# Side-chain changes in an antibody Fv directed at acylphosphatase

The target is a bacterial acylphosphatase: MSKENLKHLTVKIYGRVQGINFRSSAREEAENLNIKGFVRNERDDSVLIEAEGTKENLEELLAWCKKGPLRAEVERVEIEEKDIVGYKNFEIQYS

The starting Fv, with heavy and light chains each numbered sequentially: VH: EVQLVESGGGLVQPKGSLKLSCAASGFTSNDRASNWVRQAPGKGLEWVARIYSISLNYATYYADSVKDRFTISRDDSQSMLYLQMNNLKTEDTAMYYCVRSRRLKDDSGYIYLDYYWGQGTLVTVSA VL: DIQMTQSTSSLSASLGDRVTISCRASQDIYVFLNWYQQKPDGTVKVLIYYAKRLQSGVPSRFSGSGSGTDYSLTISNLEQEDIATYFCQQNLNPPYTFGGGTKLEIK

Computed backbone of the complex, before any changes:
């Protein structure tokens, strides 16, 4: 395939999502899906993900985010499409 | 094995009240949301309410058609889900189902979901 | 509110056929879509969640596809037990609305 449809999604995940390995699990999922960006805990107790990848792989990441890791209970996920930034890897950020 | 059983349906007059119950068995935990869904006779499915687990302080959400009249609640010690229905209207006539998901692991440790529906309990609101 | 539309309310097919049931959302639902089967006796089961993930115990002749606003349920090699009404539901935002249903009958 000579053409990729890369997108950038900003994802905020609300619920019981901090302090339960959400960030490390999200990085594993993103790396398996060749998604670049970062994940961060936010002051409002949400998790923020900035994610760049193909539409198909981003949808797989979103499906994972709705489940979360074993100890998570995800209440809602807010999604916004943004312009490509060009991240090189997927990192955990510490605020 | 996994089972959801609704009860408490019946015939009630408009402006009356009724409380539905859903008994869950075979679930390994109470850490998932539970829902009520209804189906009026000859109509499609309509989502009614959702309640989350204690990890989200039992947060609740309602369809506009039932807001302020219906209250969803749960008793995790007895594995029960409830729907208190007040100020009933004829348009509330429906089969009411409880719906819940369960998290499972496969042999490789992958986490997936299963959803379960009860058989329903009929509520008839008629003068 | 997100509106879910199943434009075909009734569909007839022969045993062994491949059947496709469509569902359209009024906005992007990012694959947060479930498919349900309601048998004539009123029993409801989940077939597919997150647009394409098969519920455990569901035969592989059922599949889901789609993205954005357009989603489909496909039944390959139609069997007698597949006579039912099929509903889609979005699970992105409350109210978690259903499509109007597609009733499948055997010719």
């Amino acid at each position: 395939m000579s053409k990729e449809n890369l997108k950038h999604l900003t994802v905020k995940i609300y619920g019981r999502v901090q302090g339960i390995n959400f960030r490390s699990s999200a990085r594993e999922e993103a790396e398996n899906l060749n998604i670049k960006g970062f994940v961060r805990n936010e002051r409002d107790d949400s998790v923020l993900i900035e994610a760049e990848g193909t539409k198909e792989n981003l949808e797989e990441l979103l499906a994972w985010c709705k489940k979360g890791p074993l100890r998570a209970e995800v209440e809602r996920v807010e999604i916004e499409e943004k312009d490509i930034v060009g991240y090189k890897n997927f990192e955990i950020q510490y605020s | 094995e996994v089972q959801l059983v609704e009860s408490g349906g019946g015939l009630v007059q408009p402006k009356g009240s009724l409380k539905l119950s859903c008994a869950a068995s075979g679930f390994t935990s109470n850490d998932r949301a539970s829902n009520w869904v209804r189906q009026a006779p000859g109509k499609g499915l309509e989502w009614v309410a959702r309640i989350y687990s204690i990890s989200l302080n039992y947060a609740t959400y309602y369809a506009d058609s039932v807001k302020d009249r219906f209250t969803i609640s749960r008793d995790d010690s007895q594995s029960m889900l409830y729907l208190q229905m007040n100020n009933l209207k004829t348009e509330d006539t429906a089969m009411y189902y409880c719906v819940r998901s369960r998290r499972l692991k496969d042999d490789s440790g992958y986490i997936y979901l299963d959803y379960y529906w009860g058989q329903g309990t009929l509520v008839t609101v008629s003068a | 509110d997100i509106q879910m539309t199943q434009s075909t309310s009734s569909l007839s097919a022969s045993l062994g056929d491949r059947v496709t049931i469509s569902c359209r959302a009024s906005q992007d639902i990012y694959v947060f879509l479930n498919w349900y089967q309601q048998k004539p006796d009123g029993t409801v089961k989940v077939l597919i969640y997150y647009a394409k993930r098969l519920q455990s115990g569901v035969p592989s002749r059922f599949s889901g596809s789609g993205s954005g606003t357009d989603y489909s349920l496909t039944i390959s090699n139609l069997e007698q037990e597949d006579i039912a009404t099929y509903f889609c539901q979005q699970n992105l935002n409350p109210p978690y609305t259903f499509g109007g249903g597609t009733k499948l009958e055997i010719k």

Every structure and binding outcome described here is a computed prediction rather than a measurement.

(1) The first candidate has valine in place of heavy Ile111, a CDR-H3 residue that rests against target Leu70 and hydrogen-bonds through its backbone to target Lys67. Predicted binding goes down sharply, and the starting design remains the parent sequence. Valine only grazes target Lys67, Leu70 and Ala72, and the hydrogen bond is gone. Isoleucine's extra carbon probably supplies packing that also holds the backbone in position.

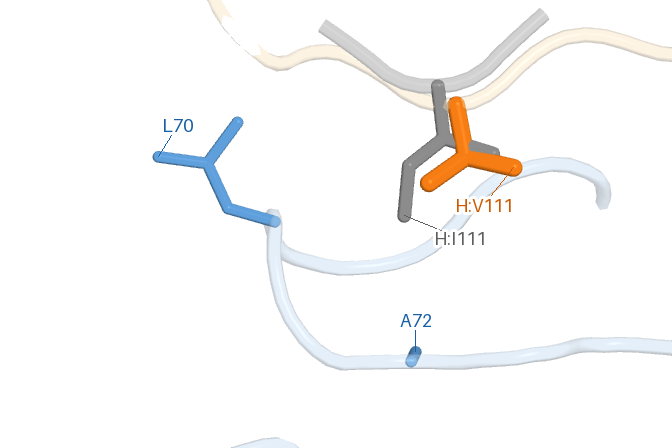
Valine in place of heavy Ile111 near target Leu70 and Ala72, with the earlier binder overlaid on the new pose, the old side chain gray, the new one orange and target residues blue. In every panel, a dashed line is a polar contact in that particular model; some don't hold up in repeat predictions, and the text doesn't count them.

(2) Methionine is tried in place of heavy Leu113, a CDR-H3 residue with no lasting target contact. The binder bearing it is predicted to underperform the parent sequence by a wide margin, and leucine stays. No reliable bound arrangement emerges, and the contacts do not explain the loss.

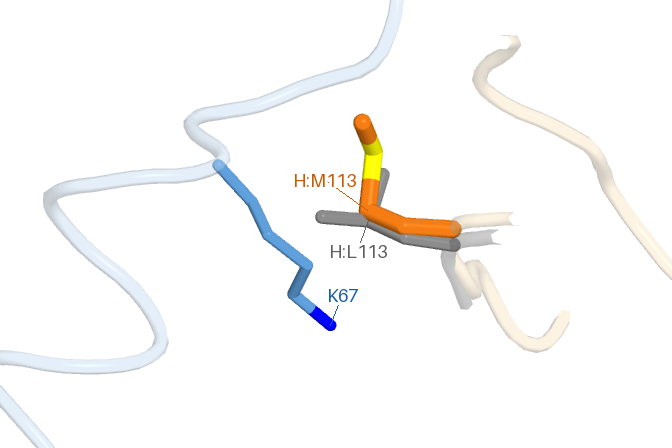
Methionine in place of heavy Leu113, overlaid on the earlier pose near target Lys67.

(3) This candidate has histidine in place of heavy Ser53 in CDR-H2, where serine hydrogen-bonds to target Glu73 through both backbone and side chain. The change is strongly unfavorable for predicted binding and is dropped. The binder can no longer be placed with confidence. A bulky ring may prevent the close approach that the paired bonds require.

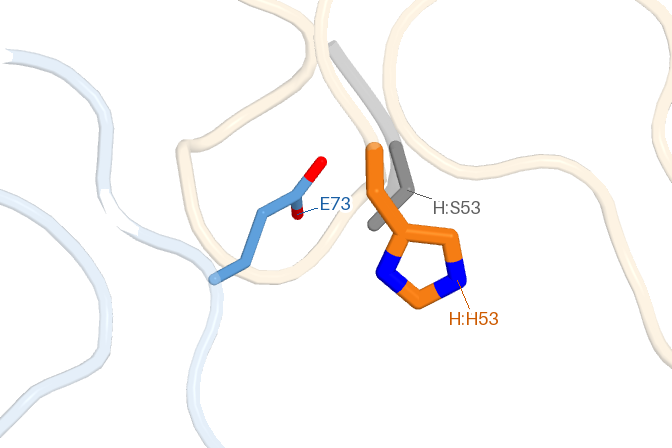
Histidine in place of heavy Ser53, overlaid on the earlier pose near target Glu73.

(4) Glycine stands in place of light Asp28, a CDR-L1 residue that forms a salt bridge with target Lys55. With glycine, the modelled binder appears to hold the target about as tightly, and the parent sequence is retained. The position now has no consistent contact, suggesting that the bridge contributes little, as is common for charge pairs exposed to water.

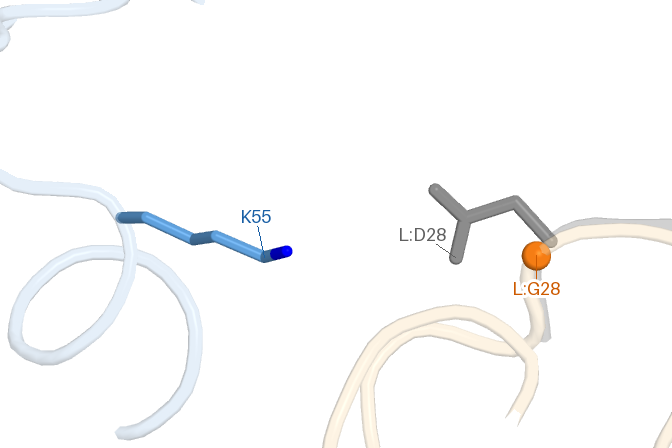
Glycine in place of light Asp28, shown with target Lys55.

(5) The next change is lysine in place of heavy Leu56, a CDR-H2 residue lying against Gly15, Arg16, Glu73 and Glu75 on the target's strands. Computed binding falls steeply, so leucine is kept. The complex is too uncertain for new contacts to be assigned. Despite the nearby glutamates, this site may favor nonpolar packing against backbone and side-chain carbons, and target Arg16 could repel a positive charge.

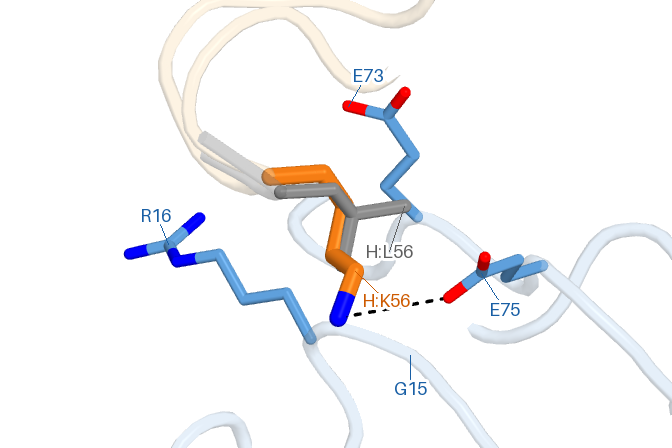
Lysine in place of heavy Leu56, shown with target Gly15, Arg16, Glu73 and Glu75.

(6) This candidate combines asparagine in place of heavy Leu56 with tryptophan in place of both heavy Arg103 and light Leu92. Heavy Leu56 covers the strand patch just described. Heavy Arg103, in CDR-H3, hydrogen-bonds to the backbone of target Lys67, Gly68 and Pro69 and leans on Leu70, while light Leu92, in CDR-L3, skims target Lys66, Val77 and Ile79. The resulting binder is predicted to fall far short of the parent sequence and is set aside. It has no dependable pose. Losing leucine's packing or arginine's bonds could be responsible, as could the added bulk, but the effects cannot be separated.

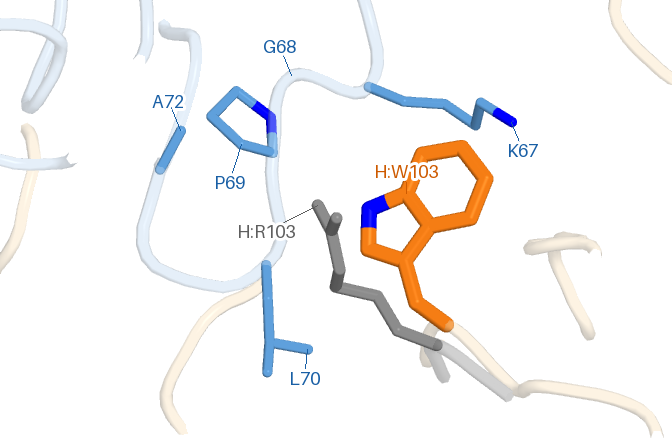
Tryptophan in place of heavy Arg103, overlaid on the earlier pose near target Lys67, Gly68, Pro69, Leu70 and Ala72.

(7) Lysine goes in place of light Arg53, a CDR-L2 residue that pairs with target Glu60 but lies near the like charge of target Lys67. The change is roughly neutral for predicted binding and is not adopted. Lysine keeps the salt bridge without the close like-charge approach. Elsewhere, heavy Arg103 gains a bond to the backbone of target Leu70, and heavy Ile111 meets target Pro69. Either basic side chain seems adequate opposite Glu60.

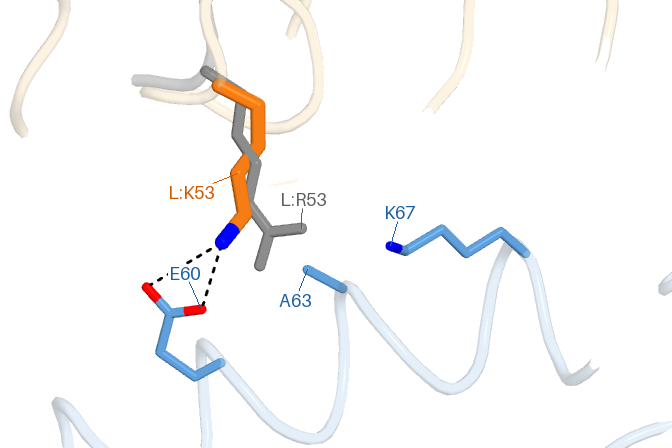
Lysine in place of light Arg53, shown with target Glu60, Ala63 and Lys67.

(8) Here leucine stands in place of both heavy Ser53 and light Tyr30, and tyrosine in place of light Arg53. The serine bonds to target Glu73, Tyr30 in CDR-L1 covers target Leu62 and Ile79, and the arginine pairs with target Glu60. With these changes, the binder is expected to bind far less tightly, and none is kept. Its position on the target is unresolved. Replacing the small serine may be harmful, as in candidate 3, although the light-chain changes could also contribute.

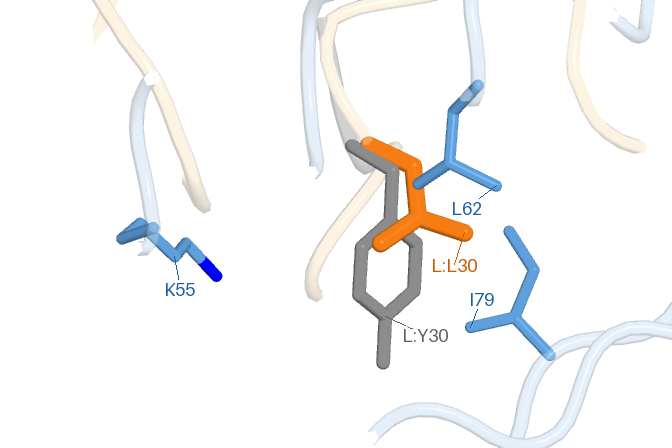
Leucine in place of light Tyr30, overlaid on the earlier pose near target Lys55, Leu62 and Ile79.

(9) Tyrosine is tried in place of light Pro94, a CDR-L3 residue with no regular target contact. Predicted binding goes up, and this candidate becomes the parent sequence. The tyrosine just reaches target Glu75, a contact too faint to explain the gain alone. Removing proline's backbone restriction may also let the loop settle more favorably.

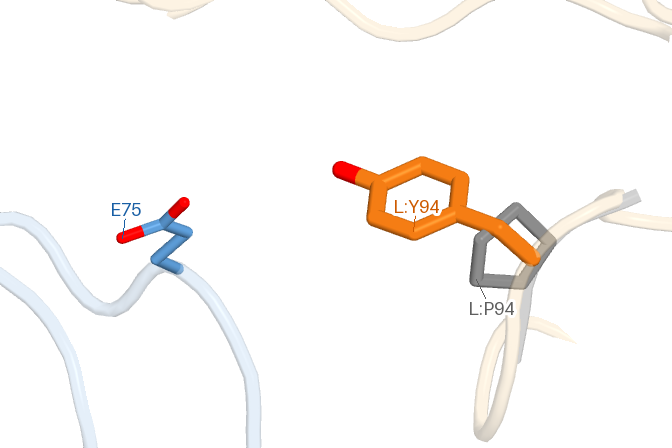
Tyrosine in place of light Pro94, shown with target Glu75.

(10) This candidate has aspartate in place of heavy Leu113, which still makes no steady contact from CDR-H3. The binder bearing aspartate outperforms the parent sequence in the predictions, and the change is carried forward. Aspartate lightly touches target Lys67. No salt bridge is seen, but longer-range attraction to that lysine is plausible, and neither leucine nor the methionine of candidate 2 could provide it.

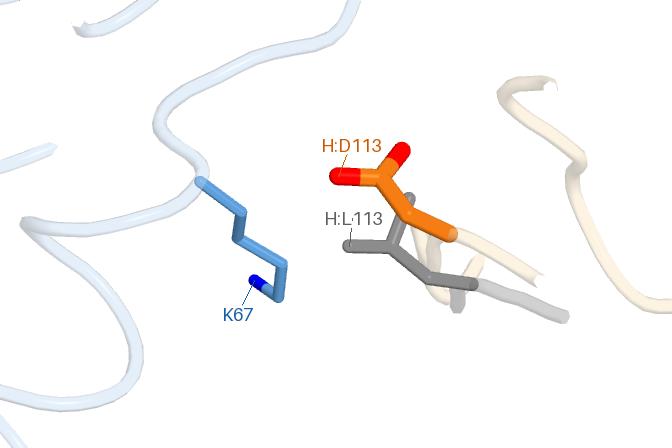
Aspartate in place of heavy Leu113, shown with target Lys67.

(11) Valine goes in place of both heavy Tyr52 and light Tyr50, with histidine in place of light Arg53. Heavy Tyr52, in CDR-H2, lies against target Glu73 and Glu75 and bonds to the latter's backbone. In CDR-L2, light Tyr50 rests on target Ala63 and Lys66, and light Arg53 pairs with target Glu60. The combination is favorable for predicted binding and becomes the parent sequence. Heavy Val52 still meets Glu75, light Val50 keeps both helix contacts, and light His53 hydrogen-bonds to Glu60. Target Glu75 gains a salt bridge with heavy Arg50 and a hydrogen bond with light Tyr94, while losing its bond to heavy Tyr61 and its packing with heavy Leu56. Light Phe32 now reaches target Ile79, and heavy Arg32 loses a bond to the backbone of target Leu70. The smaller heavy Val52 may give Glu75 access to new partners, though no single change can be credited.

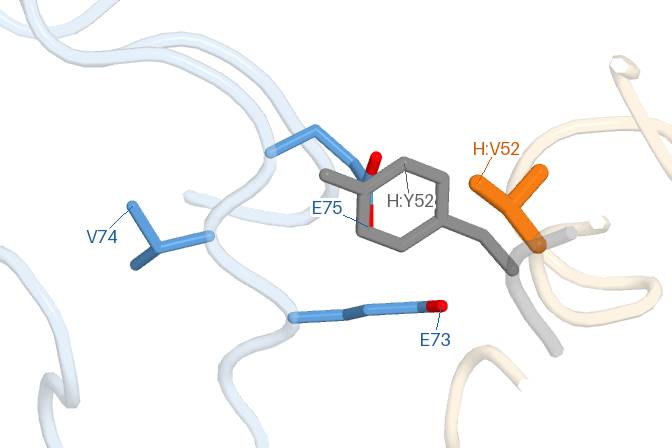
Valine in place of heavy Tyr52, shown with target Glu73, Val74 and Glu75.

(12) The changes are histidine in place of heavy Arg103, phenylalanine in place of heavy Tyr112 and isoleucine in place of light Tyr30. The arginine now bonds to the backbone of target Lys67, Pro69, Leu70 and Ala72. Heavy Tyr112, also in CDR-H3, brushes target Lys67, and light Tyr30 covers target Leu62 and Ile79. Computed binding drops greatly, and the parent sequence stands. Histidine bonds to the backbone of Lys67, Gly68 and Pro69 but not Leu70 or Ala72, phenylalanine remains marginal, and isoleucine scarcely reaches its hydrophobic partners. Heavy Asp31 gains a salt bridge with target Arg16, while heavy Arg32 meets target Glu73 and nears Arg16's like charge. Shorter reach at heavy 103 and light 30 is a plausible cause, but neither is tested alone.

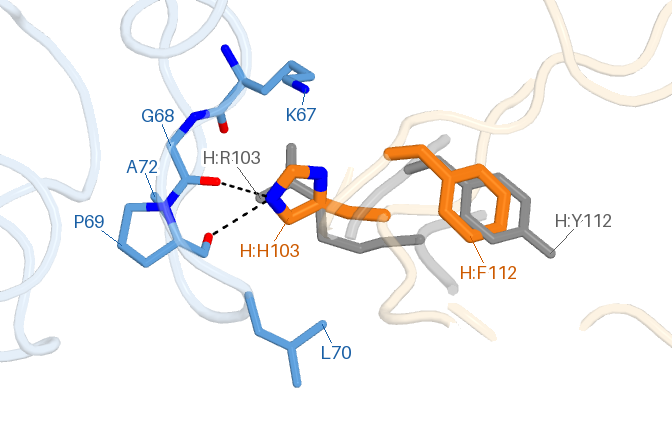
Histidine in place of heavy Arg103 and phenylalanine in place of heavy Tyr112, shown with target Lys67, Gly68, Pro69, Leu70 and Ala72.

(13) Glycine is tried in place of heavy Ser55, a CDR-H2 residue that hydrogen-bonds to target Glu73. The binder bearing glycine is predicted to perform much like the parent sequence, which is retained. The bond disappears, glycine makes only glancing contact with target Arg16, and heavy Arg32 comes near that same positive residue. The bond seems dispensable, perhaps because heavy Ser53 already engages Glu73.

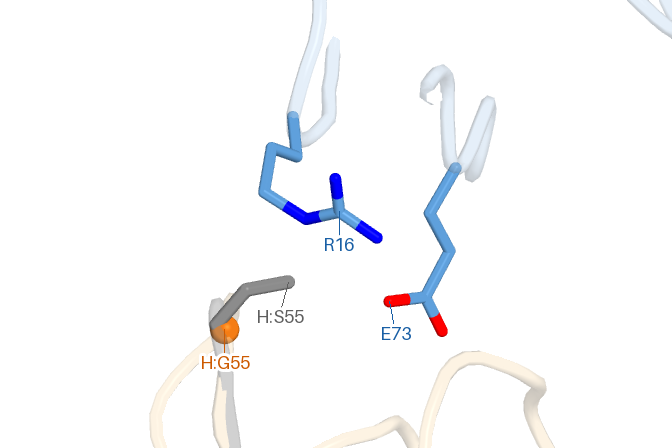
Glycine in place of heavy Ser55, shown with target Arg16 and Glu73.

(14) Glutamine in place of heavy Ser55 alters the same partner of target Glu73. This change is about neutral for predicted binding, and serine stays. Glutamine gives up the hydrogen bond and lies against target Arg16 instead. Since shorter and longer residues fare alike, the position appears permissive.

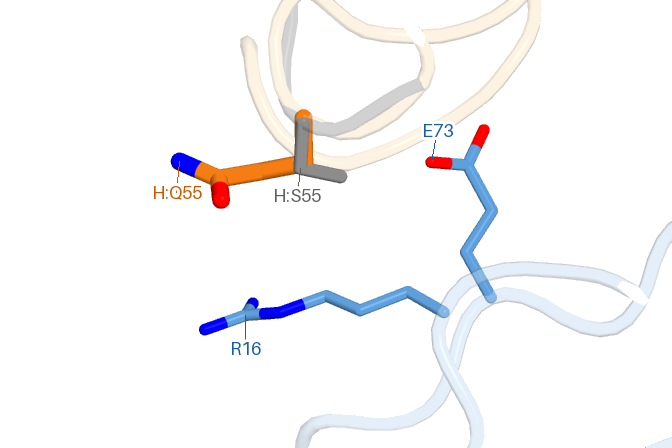
Glutamine in place of heavy Ser55, shown with target Arg16 and Glu73.

(15) This candidate has arginine in place of heavy Ser53, valine in place of light Phe32 and serine in place of light Asn91. Heavy Ser53 bonds to target Glu73, and light Phe32, in CDR-L1, spans target Leu62, Lys66, Val77 and Ile79. Light Asn91, in CDR-L3, rests on Lys66 and bonds to it through its own backbone. With these changes, the modelled binder appears to bind much less tightly, and none is adopted. Arginine forms a salt bridge with Glu73 but loses serine's hydrogen bonds, valine touches only Lys66, and light Ser91 keeps only the backbone bond. Hydrogen bonds from heavy Arg32, Ala33 and Ile111 to target Ala72, Glu73 and Lys67, respectively, also vanish. New polar contacts with target Lys55, Glu59 and Leu70 evidently do not compensate. Crowding at Glu73 and lost hydrophobic cover may both contribute.

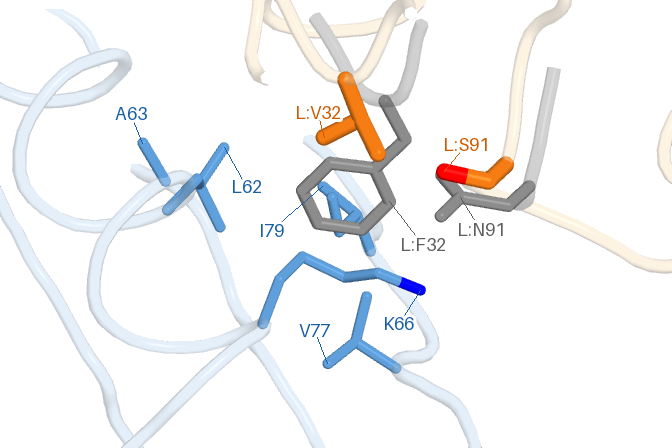
Valine in place of light Phe32 and serine in place of light Asn91, shown with target Leu62, Ala63, Lys66, Val77 and Ile79.

The best design overall is candidate 11, which carries heavy Val52 and Asp113 with light Val50, His53 and Tyr94. Its interface is confidently modelled, and its predicted binding is far better than that of the starting design.

Its sequence is: VH: EVQLVESGGGLVQPKGSLKLSCAASGFTSNDRASNWVRQAPGKGLEWVARIVSISLNYATYYADSVKDRFTISRDDSQSMLYLQMNNLKTEDTAMYYCVRSRRLKDDSGYIYDDYYWGQGTLVTVSA VL: DIQMTQSTSSLSASLGDRVTISCRASQDIYVFLNWYQQKPDGTVKVLIYVAKHLQSGVPSRFSGSGSGTDYSLTISNLEQEDIATYFCQQNLNYPYTFGGGTKLEIK

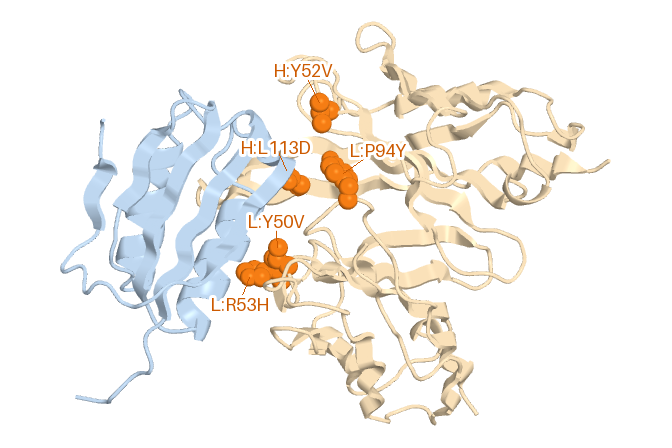
The whole final complex, with the target pale blue, the binder pale orange and side chains that differ from the start as orange spheres.

The predictions favor a binder that engages the target's strands, loop and helix together. On the strands, they favor a small hydrogen-bonding serine at heavy 53 for target Glu73 and a nonpolar leucine at heavy 56 over target Gly15 and Arg16. Target Glu75 is well served by the combination of compact heavy Val52, basic heavy Arg50 and hydrogen-bonding light Tyr94. Along target Lys67 to Ala72, the preferred arrangement has a long hydrogen-bond donor at heavy 103, isoleucine at heavy 111 and an acidic residue at heavy 113. Aromatic light Tyr30 and Phe32 cover the hydrophobic patch around target Leu62 and Ile79, although the evidence for them, as for heavy Arg103, comes only from combined changes.

Heavy 55 and light 28 and 53 appear to allow some variation. The predictions argue against bulk at heavy 53, lysine or possibly other polar residues at heavy 56, a shorter side chain at heavy 111, methionine at heavy 113, and smaller aliphatic replacements for the rings at light 30 and 32.